Student: The target is a DUF1987 domain-containing protein from a Bacteroidota bacterium: MENLIIASTLKSPGVNFNTNGDLLISGKSIPEDSNNYYKPLFVWLEEFRKTSPPAVNLTLKLEYMNTSSVRIILKFLQNLVAMSKENVKLKITWVYDFDDDDICEQGEIIQESIKYPIEMVEHRA

The starting nanobody, numbered sequentially along its chain, is: EVQLVESGGGLVQAGGSLRLSCVASGITISNYHMAWYRQPPGNERDWVATIGKVRTSYADSVKGRFTVSRDNAKNTLYLQMNSLEPEDTATYYCWDNLREIWGQGTLVTVSS

Folding the sequences together gives this model.
């Protein structure tokens, strides 16, 4: 299987999923059809899970998310948490700007929902 | 040296209460992204509660029974544990996410 690389746009995040287990989603997420945009990420993850990876490190660096994106990202993270119960070491990192309480709160809500530790990283200029 | 030191653990009967303390030394305790974790005997470390920047949150298994708080004047994070159950038996750890430091832990044993 190959890496998944999707360039960011004004309305959709960039994706860099490496077969070594380093995963990055970054930018703005306001796609018109969030299910369709995120489908390749779920397909990739299912194939990756079959390789029995020893570890997964996901970093989320999102500047903005619409409601449908939040719901789909939550589902994606729940799939990762399920993998962690199969002897996969999982680390989730949520990056937010120090003055963006909305993004910070979204990370805190998601952590509560998935019941799995998220490393909160505050970016300061 | 910078460290977090937990205390307040002990043996308590089911239905009882304990208050755990986590004292920071060498630093001022962080305002947010501080958490309590616990490790039951022979198991992995589980999340218990977090004081976040915007939200304070709890694991489902402890909601309504545990309360996390802090006292800046005493440089201390607290975990008030009420209505304790045998399943709460664990070593409890304080975590400062922003500074990436753990405490050494305090043992809580809840007998039936």
């Amino acid at each position: 299987m190959e890496n998944l690389i999707i360039a960011s746009t004004l309305k959709s995040p960039g994706v860099n999923f490496n077969t070594n287990g380093d995963l990055l989603i970054s930018g703005k997420s306001i796609p018109e059809d969030s299910n369709n945009y995120y489908k390749p990420l779920f397909v990739w993850l299912e194939e990756f899970r079959k390789t029995s990876p020893p570890a997964v490190n996901l970093t989320l660096k999102l500047e903005y998310m619409n409601t449908s994106s939040v719901r789909i990202i939550l589902k994606f993270l729940q799939n990762l948490v399920a993998m962690s119960k199969e002897n996969v070491k999982l680390k989730i990192t949520w990056v937010y700007d120090f003055d963006d309480d909305d993004i910070c709160e979204q990370g805190e809500i998601i952590q509560e929902s998935i019941k799995y530790p998220i490393e909160m990283v505050e970016h300061r200029a | 040296e910078v460290q977090l030191v937990e205390s307040g653990g002990g043996l308590v009967q089911a239905g009882g209460s304990l208050r755990l303390s986590c004292v920071a030394s060498g630093i001022t305790i962080s305002n947010y992204h501080m958490a309590w974790y616990r490790q039951p005997p022979g198991n992995e470390r589980d999340w218990v509660a977090t004081i976040g920047k915007v939200r304070t949150s709890y694991a489902d298994s402890v909601k309504g029974r545990f309360t996390v708080s802090r006292d800046n004047a005493k440089n201390t994070l607290y975990l008030q544990m009420n209505s304790l159950e045998p399943e709460d038996t664990a070593t409890y750890y304080c975590w400062d996410n922003l500074r990436e430091i753990w405490g050494q832990g305090t043992l809580v044993t809840v007998s039936s």

Tutor: Every structure and binding outcome here is a computed prediction, not a measurement.

Student: Do H33W and V54F make the binder less effective?

Tutor: No, it is predicted to be more effective. In CDR1, His33 hydrogen-bonds to the target's Tyr96; Trp33 packs against that residue and Cys104 and hydrogen-bonds to Glu108. In CDR2, Val54 packs only against the target's Glu105, while Phe54 spreads over Asp101, Cys104, Glu105 and Glu108. The larger rings probably cover this helix better, though neither can be credited alone. This becomes the baseline.

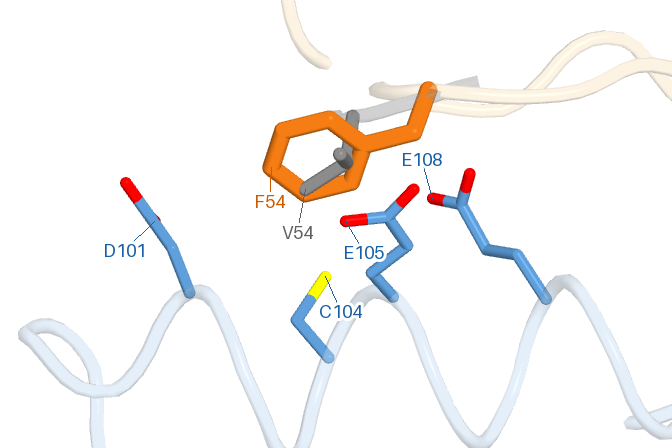
V54F beside the target's Asp101, Cys104, Glu105 and Glu108, with the old side chain gray, the new one orange and target residues blue. Only one of the repeated predictions is pictured each time, with dashes for its possible hydrogen bonds; some don't hold up in repeat predictions, and the text doesn't count them.

Student: Say whether F54I with N97F raises binding.

Tutor: It doesn't; predicted binding falls sharply, and no reliable bound arrangement emerges. The mutant gives up the Phe54 ring and, in CDR3, Asn97, which hydrogen-bonds to the backbone of the target's Met120. Either loss could matter.

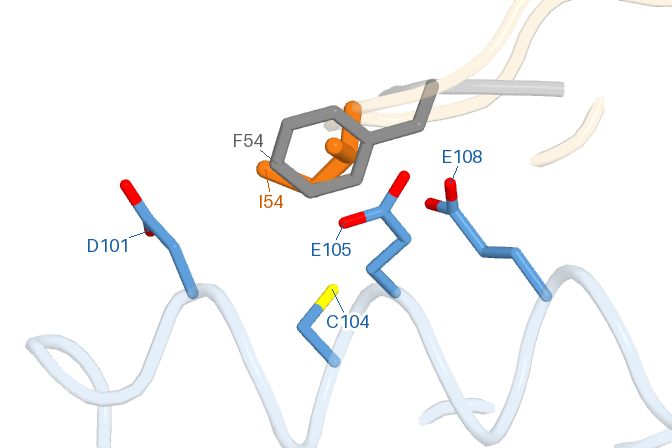
F54I with the target's Asp101, Cys104, Glu105 and Glu108.

Student: Is the N97Q, E100R mutant worth pursuing?

Tutor: Yes, it is predicted to bind better. Gln97 keeps the bond to the target's Met120 backbone and adds packing against Glu119. The binder's Glu100 sits near that same negative Glu119, so Arg100 turns a likely repulsion into a salt bridge, apparently at a tolerable cost from the target's nearby Lys91. Both changes join the baseline.

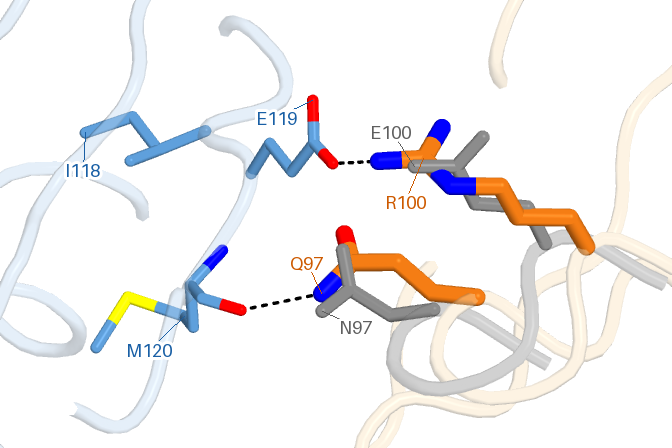
N97Q and E100R beside the target's Ile118, Glu119 and Met120.

Student: Do R55Y and R100L weaken the binder?

Tutor: Yes, greatly in the prediction, which finds no convincing placement. In the baseline, CDR2's Arg55 forms salt bridges with the target's Glu105 and Glu112, and Arg100 with Glu119. Neither replacement can pair with a charge, but this mutant cannot tell us which position matters.

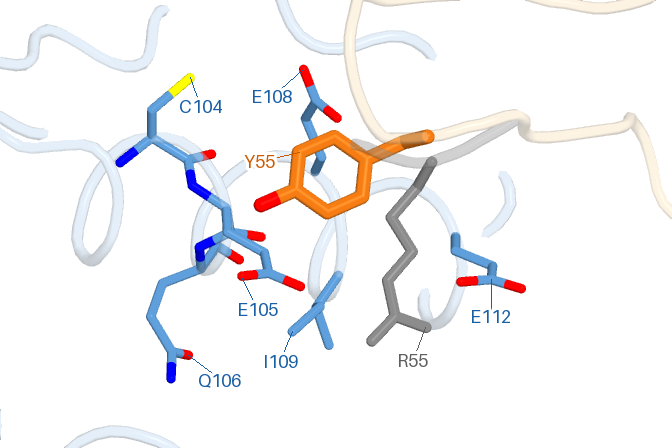
R55Y laid onto the baseline pose, near the target's Glu105, Glu108, Ile109 and Glu112.

Student: Do R55H and Y58S raise binding?

Tutor: They don't; predicted binding is about flat. His55 trades both salt bridges for a hydrogen bond and packing with the target's Glu105, still resting on Glu108 and Ile109. CDR2 position 58 only grazes the target's Lys115 either way. The Arg55 charge therefore looks dispensable. The baseline stays.

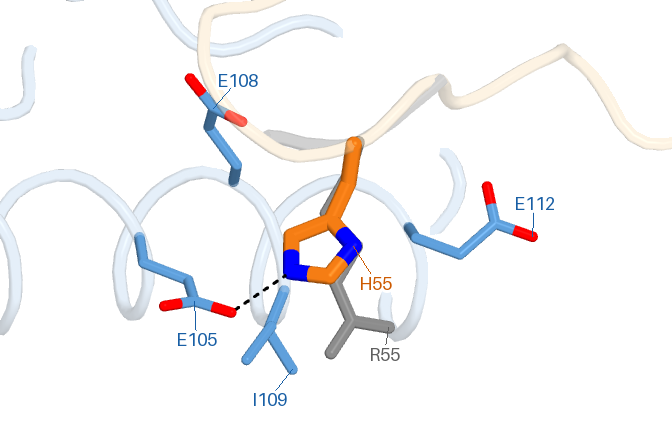
R55H beside the target's Glu105, Glu108, Ile109 and Glu112.

Student: Is F54K with R55H worth pursuing?

Tutor: No, it is expected to bind far worse. Lys54 gains a salt bridge with the target's Asp101 but loses the ring's packing on Glu108, and His55 now hydrogen-bonds to Glu112. The binder shifts, and its Trp33 loses Tyr96, Cys104 and the Glu108 hydrogen bond. Since R55H is tolerated in the previous mutant, F54K is the likelier cause: an opposite charge seems a poor substitute for the ring.

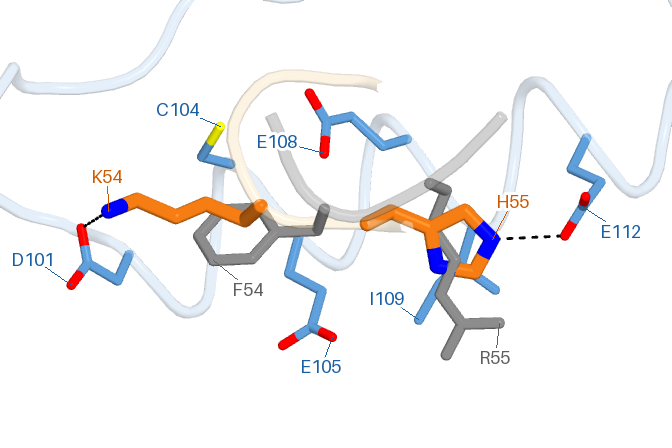
F54K and R55H along the target helix from Asp101 to Glu112.

Student: Do R55V and T56N make it less effective?

Tutor: No, more effective, by prediction. Val55 drops the salt bridges but keeps its packing and backbone hydrogen bond with the target's Glu108. Asn56, like Thr56, hardly reaches Glu112. However, the binder's Ser57 and Tyr58 gain hydrogen bonds to Glu112, and framework Lys63 gains a salt bridge to it, while Asp60 loses one to the target's Lys115. Perhaps removing the long arginine lets its neighbors engage Glu112. This is the new baseline.

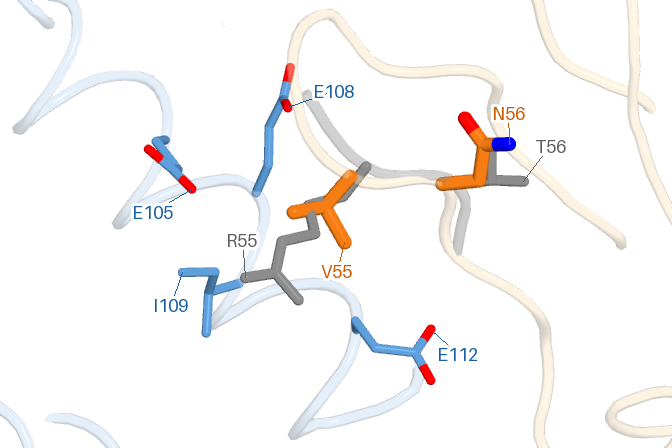
R55V and T56N near the target's Glu105, Glu108, Ile109 and Glu112.

Student: Say whether G52D with S57T improves binding.

Tutor: It doesn't; predicted binding drops steeply, with no dependable pose. In CDR2, Gly52 lies at the edge of the target's Glu108, so aspartate would add bulk and a like charge. Ser57 fits against the target's Gln111 and Glu112, hydrogen-bonding to both, and threonine's methyl might crowd it. Both explanations are tentative.

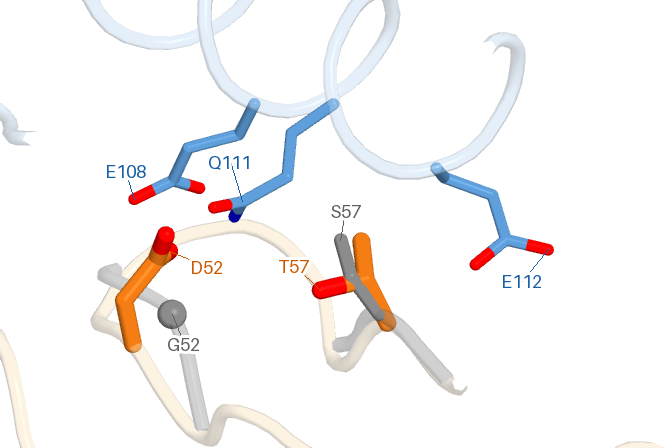
S57T and G52D laid onto the baseline pose, beside the target's Glu108, Gln111 and Glu112.

Student: Is the W33Y, K53R mutant worth pursuing?

Tutor: Yes, its modelled binding is stronger. Tyr33 keeps the hydrogen bond to the target's Glu108 and the packing on Met120, and packs on Glu108 in place of Tyr96 and Cys104. In CDR2, Arg53 repeats the lysine's salt bridge to Asp101 and backbone bond to Glu108. The binder's Tyr58 loses its bond to Glu112, so the contacts don't readily explain the gain. Both changes enter the baseline.

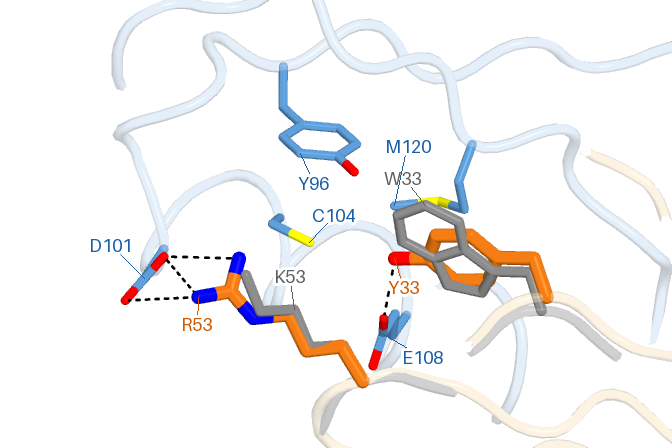
W33Y and K53R with the target's Tyr96, Asp101, Cys104, Glu108 and Met120.

Student: Do Y33N and T50R reduce its effectiveness?

Tutor: Yes, the predicted loss is large. Asn33 hydrogen-bonds to the target's Gln111, leaving the tyrosine's partners Glu108 and Met120. In CDR2, Arg50 presses on Gln111, which threonine only brushes. Meanwhile the binder's Ser57 stops packing there, and framework Trp47 loses the target's Tyr116 and Pro117. The lost ring and the added bulk may both contribute.

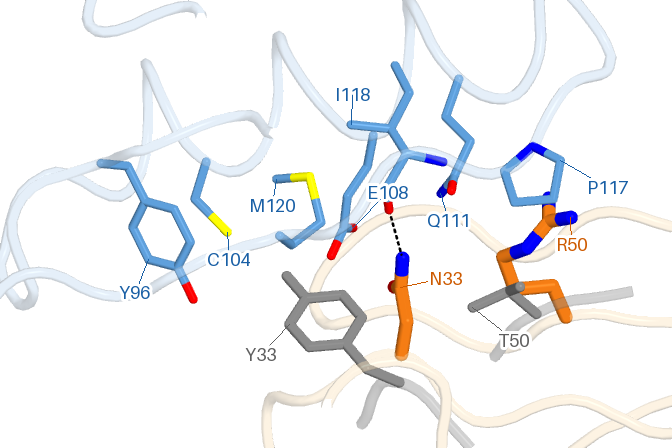
Y33N and T50R near the target's Glu108, Gln111, Pro117 and Met120.

Student: Does Y33R with Q97M raise binding?

Tutor: No, it lowers computed binding considerably. Arg33 forms a salt bridge with the target's Glu108 and still touches Met120, but no longer packs on Glu108. Met97 packs on Glu119 and Met120, yet lacks glutamine's hydrogen bond to the Met120 backbone. A new charge pair apparently cannot make up for those losses.

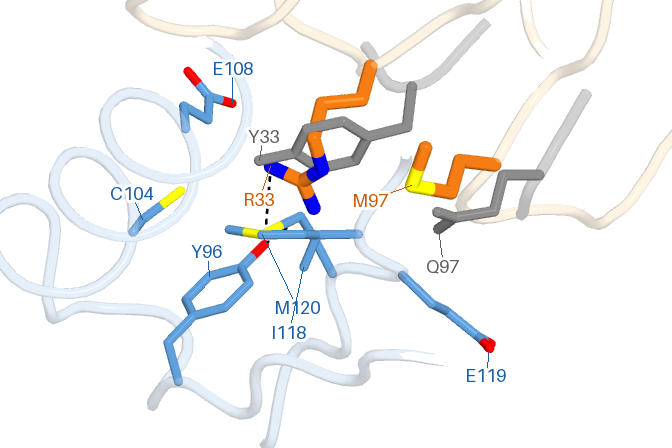
Y33R and Q97M near the target's Glu108, Glu119 and Met120.

Student: Is Y33M with V55L worth pursuing?

Tutor: No, it is predicted to bind much worse. Met33 packs on the target's Tyr96 and Met120 but gives up Glu108. Leu55 keeps valine's contacts and extends to Ile109 and Glu112. Since position 55 accepts larger residues in earlier designs, I suspect the loss of tyrosine's hold on Glu108.

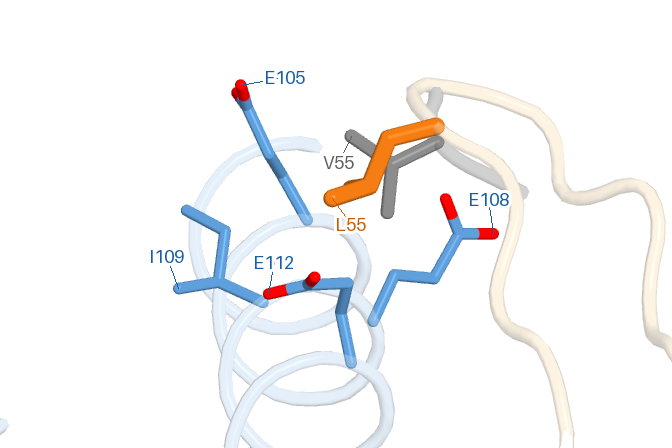
V55L beside the target's Glu105, Glu108, Ile109 and Glu112.

Student: Do F54G and S57Y make the binder less effective?

Tutor: Yes, far less in the prediction, which cannot place it with confidence. Glycine removes the side chain covering the target helix from Asp101 to Glu108. Tyrosine puts a large ring where little Ser57 meets the target's Gln111 and Glu112. Either could unseat CDR2.

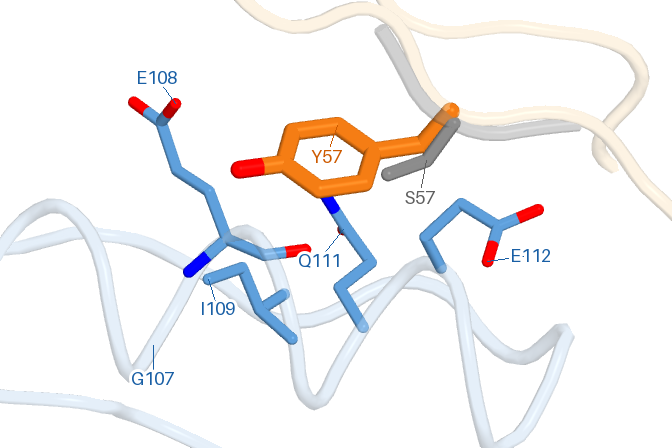
S57Y laid onto the baseline pose, near the target's Glu108, Gln111 and Glu112.

Student: Say whether R53H with Y58W raises binding.

Tutor: It doesn't; predicted binding is lower. His53 retains the backbone bond to the target's Glu108 but loses the Asp101 salt bridge, as suits a shorter, mostly neutral side chain. Trp58, like tyrosine, only skims the target's Lys115, so the missing bridge is the likelier reason.

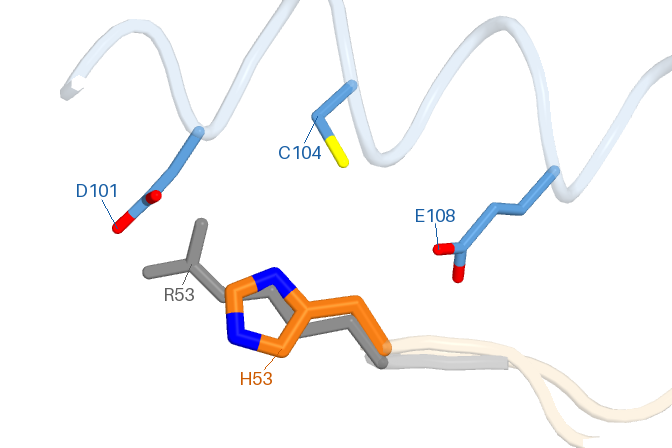
R53H with the target's Asp101, Cys104 and Glu108.

Student: Is the F54V, R100L mutant worth pursuing?

Tutor: No, its expected binding is far weaker. Val54 keeps the backbone bond to the target's Glu108, but its packing shrinks to Glu105 alone. Leu100 loses the Glu119 salt bridge and finds no lasting contact. Features from two earlier gains disappear together, so their shares are unclear.

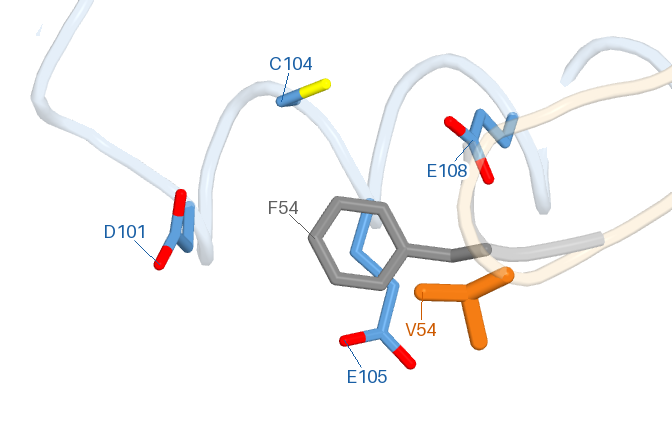
F54V beside the target's Asp101, Cys104, Glu105 and Glu108.

Student: Do R53Y and S57A weaken it?

Tutor: Yes, severely by prediction, leaving no trustworthy pose. Tyr53 has no charge to offer the target's Asp101, and Ala57 lacks the hydroxyl with which serine can hydrogen-bond near Gln111 and Glu112. CDR2 may be losing polar anchors at both ends of its contact with the helix.

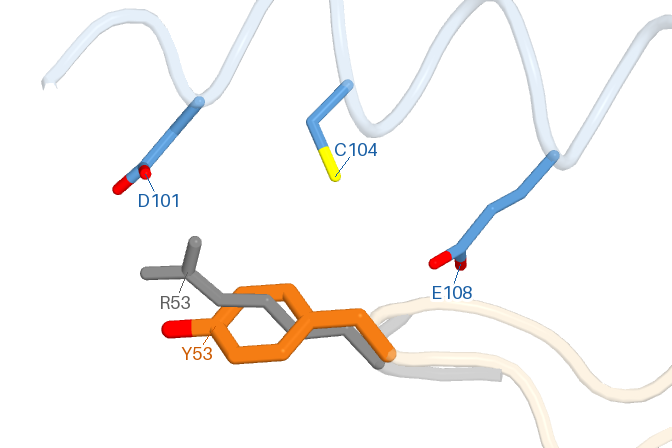
R53Y laid onto the baseline pose, near the target's Asp101, Cys104 and Glu108.

Student: Do Y33A and S57W raise binding?

Tutor: They don't; modelled binding falls a long way. Ala33 loses the target's Glu108 and Met120 altogether. Trp57 packs on Glu108, Gln111 and Glu112 but makes neither of serine's hydrogen bonds. The binder's Trp47 also loses the target's Lys115 and Tyr116, and its Lys63 loses Glu112, suggesting that bulk at 57 may push the framework away.

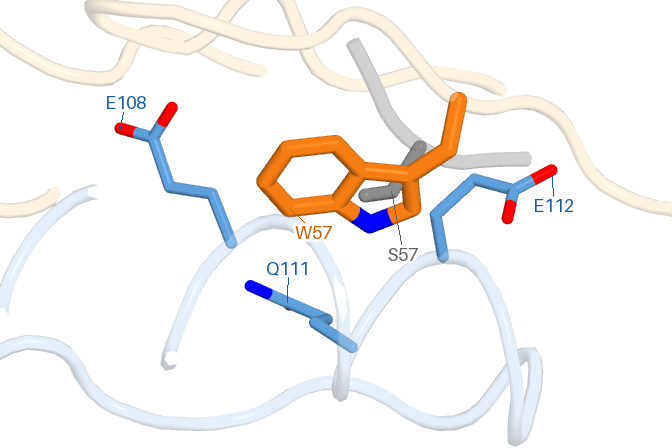
S57W against the target's Glu108, Gln111 and Glu112.

Student: Is Y33F with F54E worth pursuing?

Tutor: No, predicted binding is much poorer, and the placement is uncertain. Phe33 keeps a ring but cannot hydrogen-bond to the target's Glu108. Glu54 replaces a ring with negative charge among the target's Asp101, Glu105 and Glu108. That likely repulsion prevents us from judging the lost hydroxyl separately.

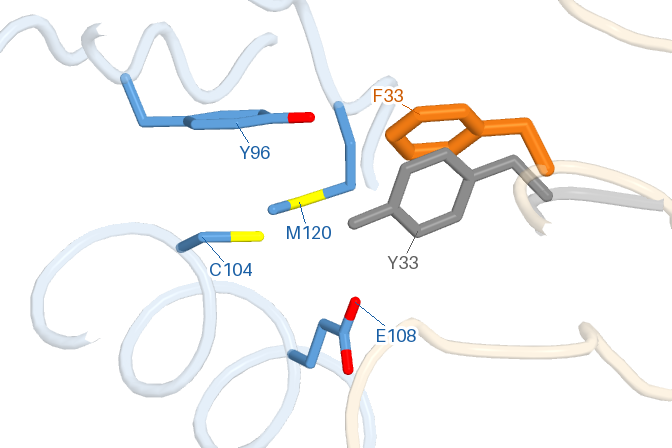
Y33F laid onto the baseline pose, with the target's Tyr96, Cys104, Glu108 and Met120.

Student: Do Y33V and F54I make the binder less effective?

Tutor: Yes, much less, as predicted. Val33 scarcely reaches the target's Glu108 and loses Met120. Ile54 still packs on Asp101 and Glu105 but no longer on Cys104 or Glu108. The binder's Arg53 gains contacts with Cys104 and Glu122, without rescuing it. Branched hydrophobic side chains seem unable to cover what the two rings do.

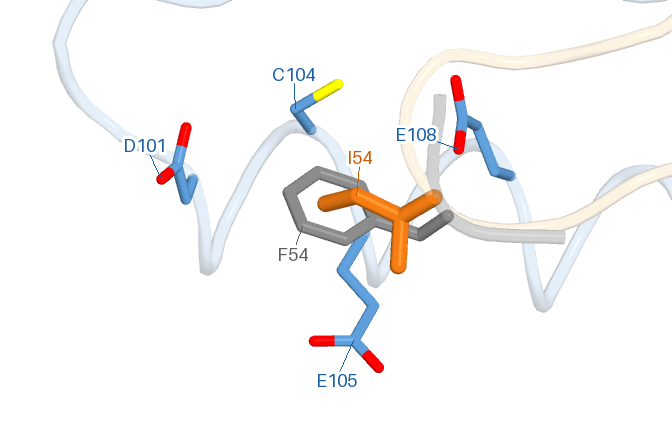
F54I beside the target's Asp101, Cys104, Glu105 and Glu108.

Student: Which design is best overall?

Tutor: The baseline reached with W33Y and K53R. Relative to the start it carries H33Y, K53R, V54F, R55V, T56N, N97Q and E100R, and it is predicted to bind far better, with a confidently modelled interface.

Its sequence is: EVQLVESGGGLVQAGGSLRLSCVASGITISNYYMAWYRQPPGNERDWVATIGRFVNSYADSVKGRFTVSRDNAKNTLYLQMNSLEPEDTATYYCWDQLRRIWGQGTLVTVSS

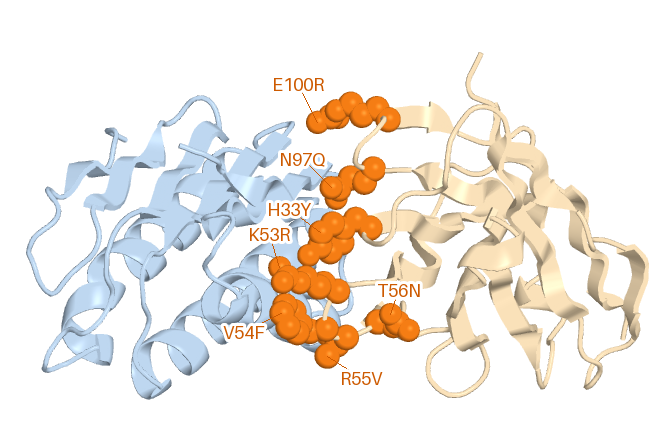
The whole final complex, with the target pale blue, the binder pale orange and the side chains that differ from the start as orange spheres.

Student: What does this target want from a binder?

Tutor: The predictions favor covering its acidic helix around Glu108, which receives backbone hydrogen bonds from binder positions 53 to 55. They favor phenylalanine lying along that helix at 54, and at 33 an aromatic that hydrogen-bonds to Glu108, with tyrosine in the best design. Position 55 can be small and uncharged, while 57 does best as serine against the target's Gln111 and Glu112.

Positive charge is favored at the edges: Arg53 for the target's Asp101, Arg100 for Glu119 and framework Lys63 for Glu112. The binder's Gln97 holds the target's Met120 backbone, and its Trp47 rests on the Lys115 to Pro117 loop.

The predictions argue against trading either ring for a charged or aliphatic side chain, placing acids near the helix, crowding 50, 52 or 57, and removing the charge at 53 or 100. Because every mutant pairs two changes, these preferences for individual positions remain inferences.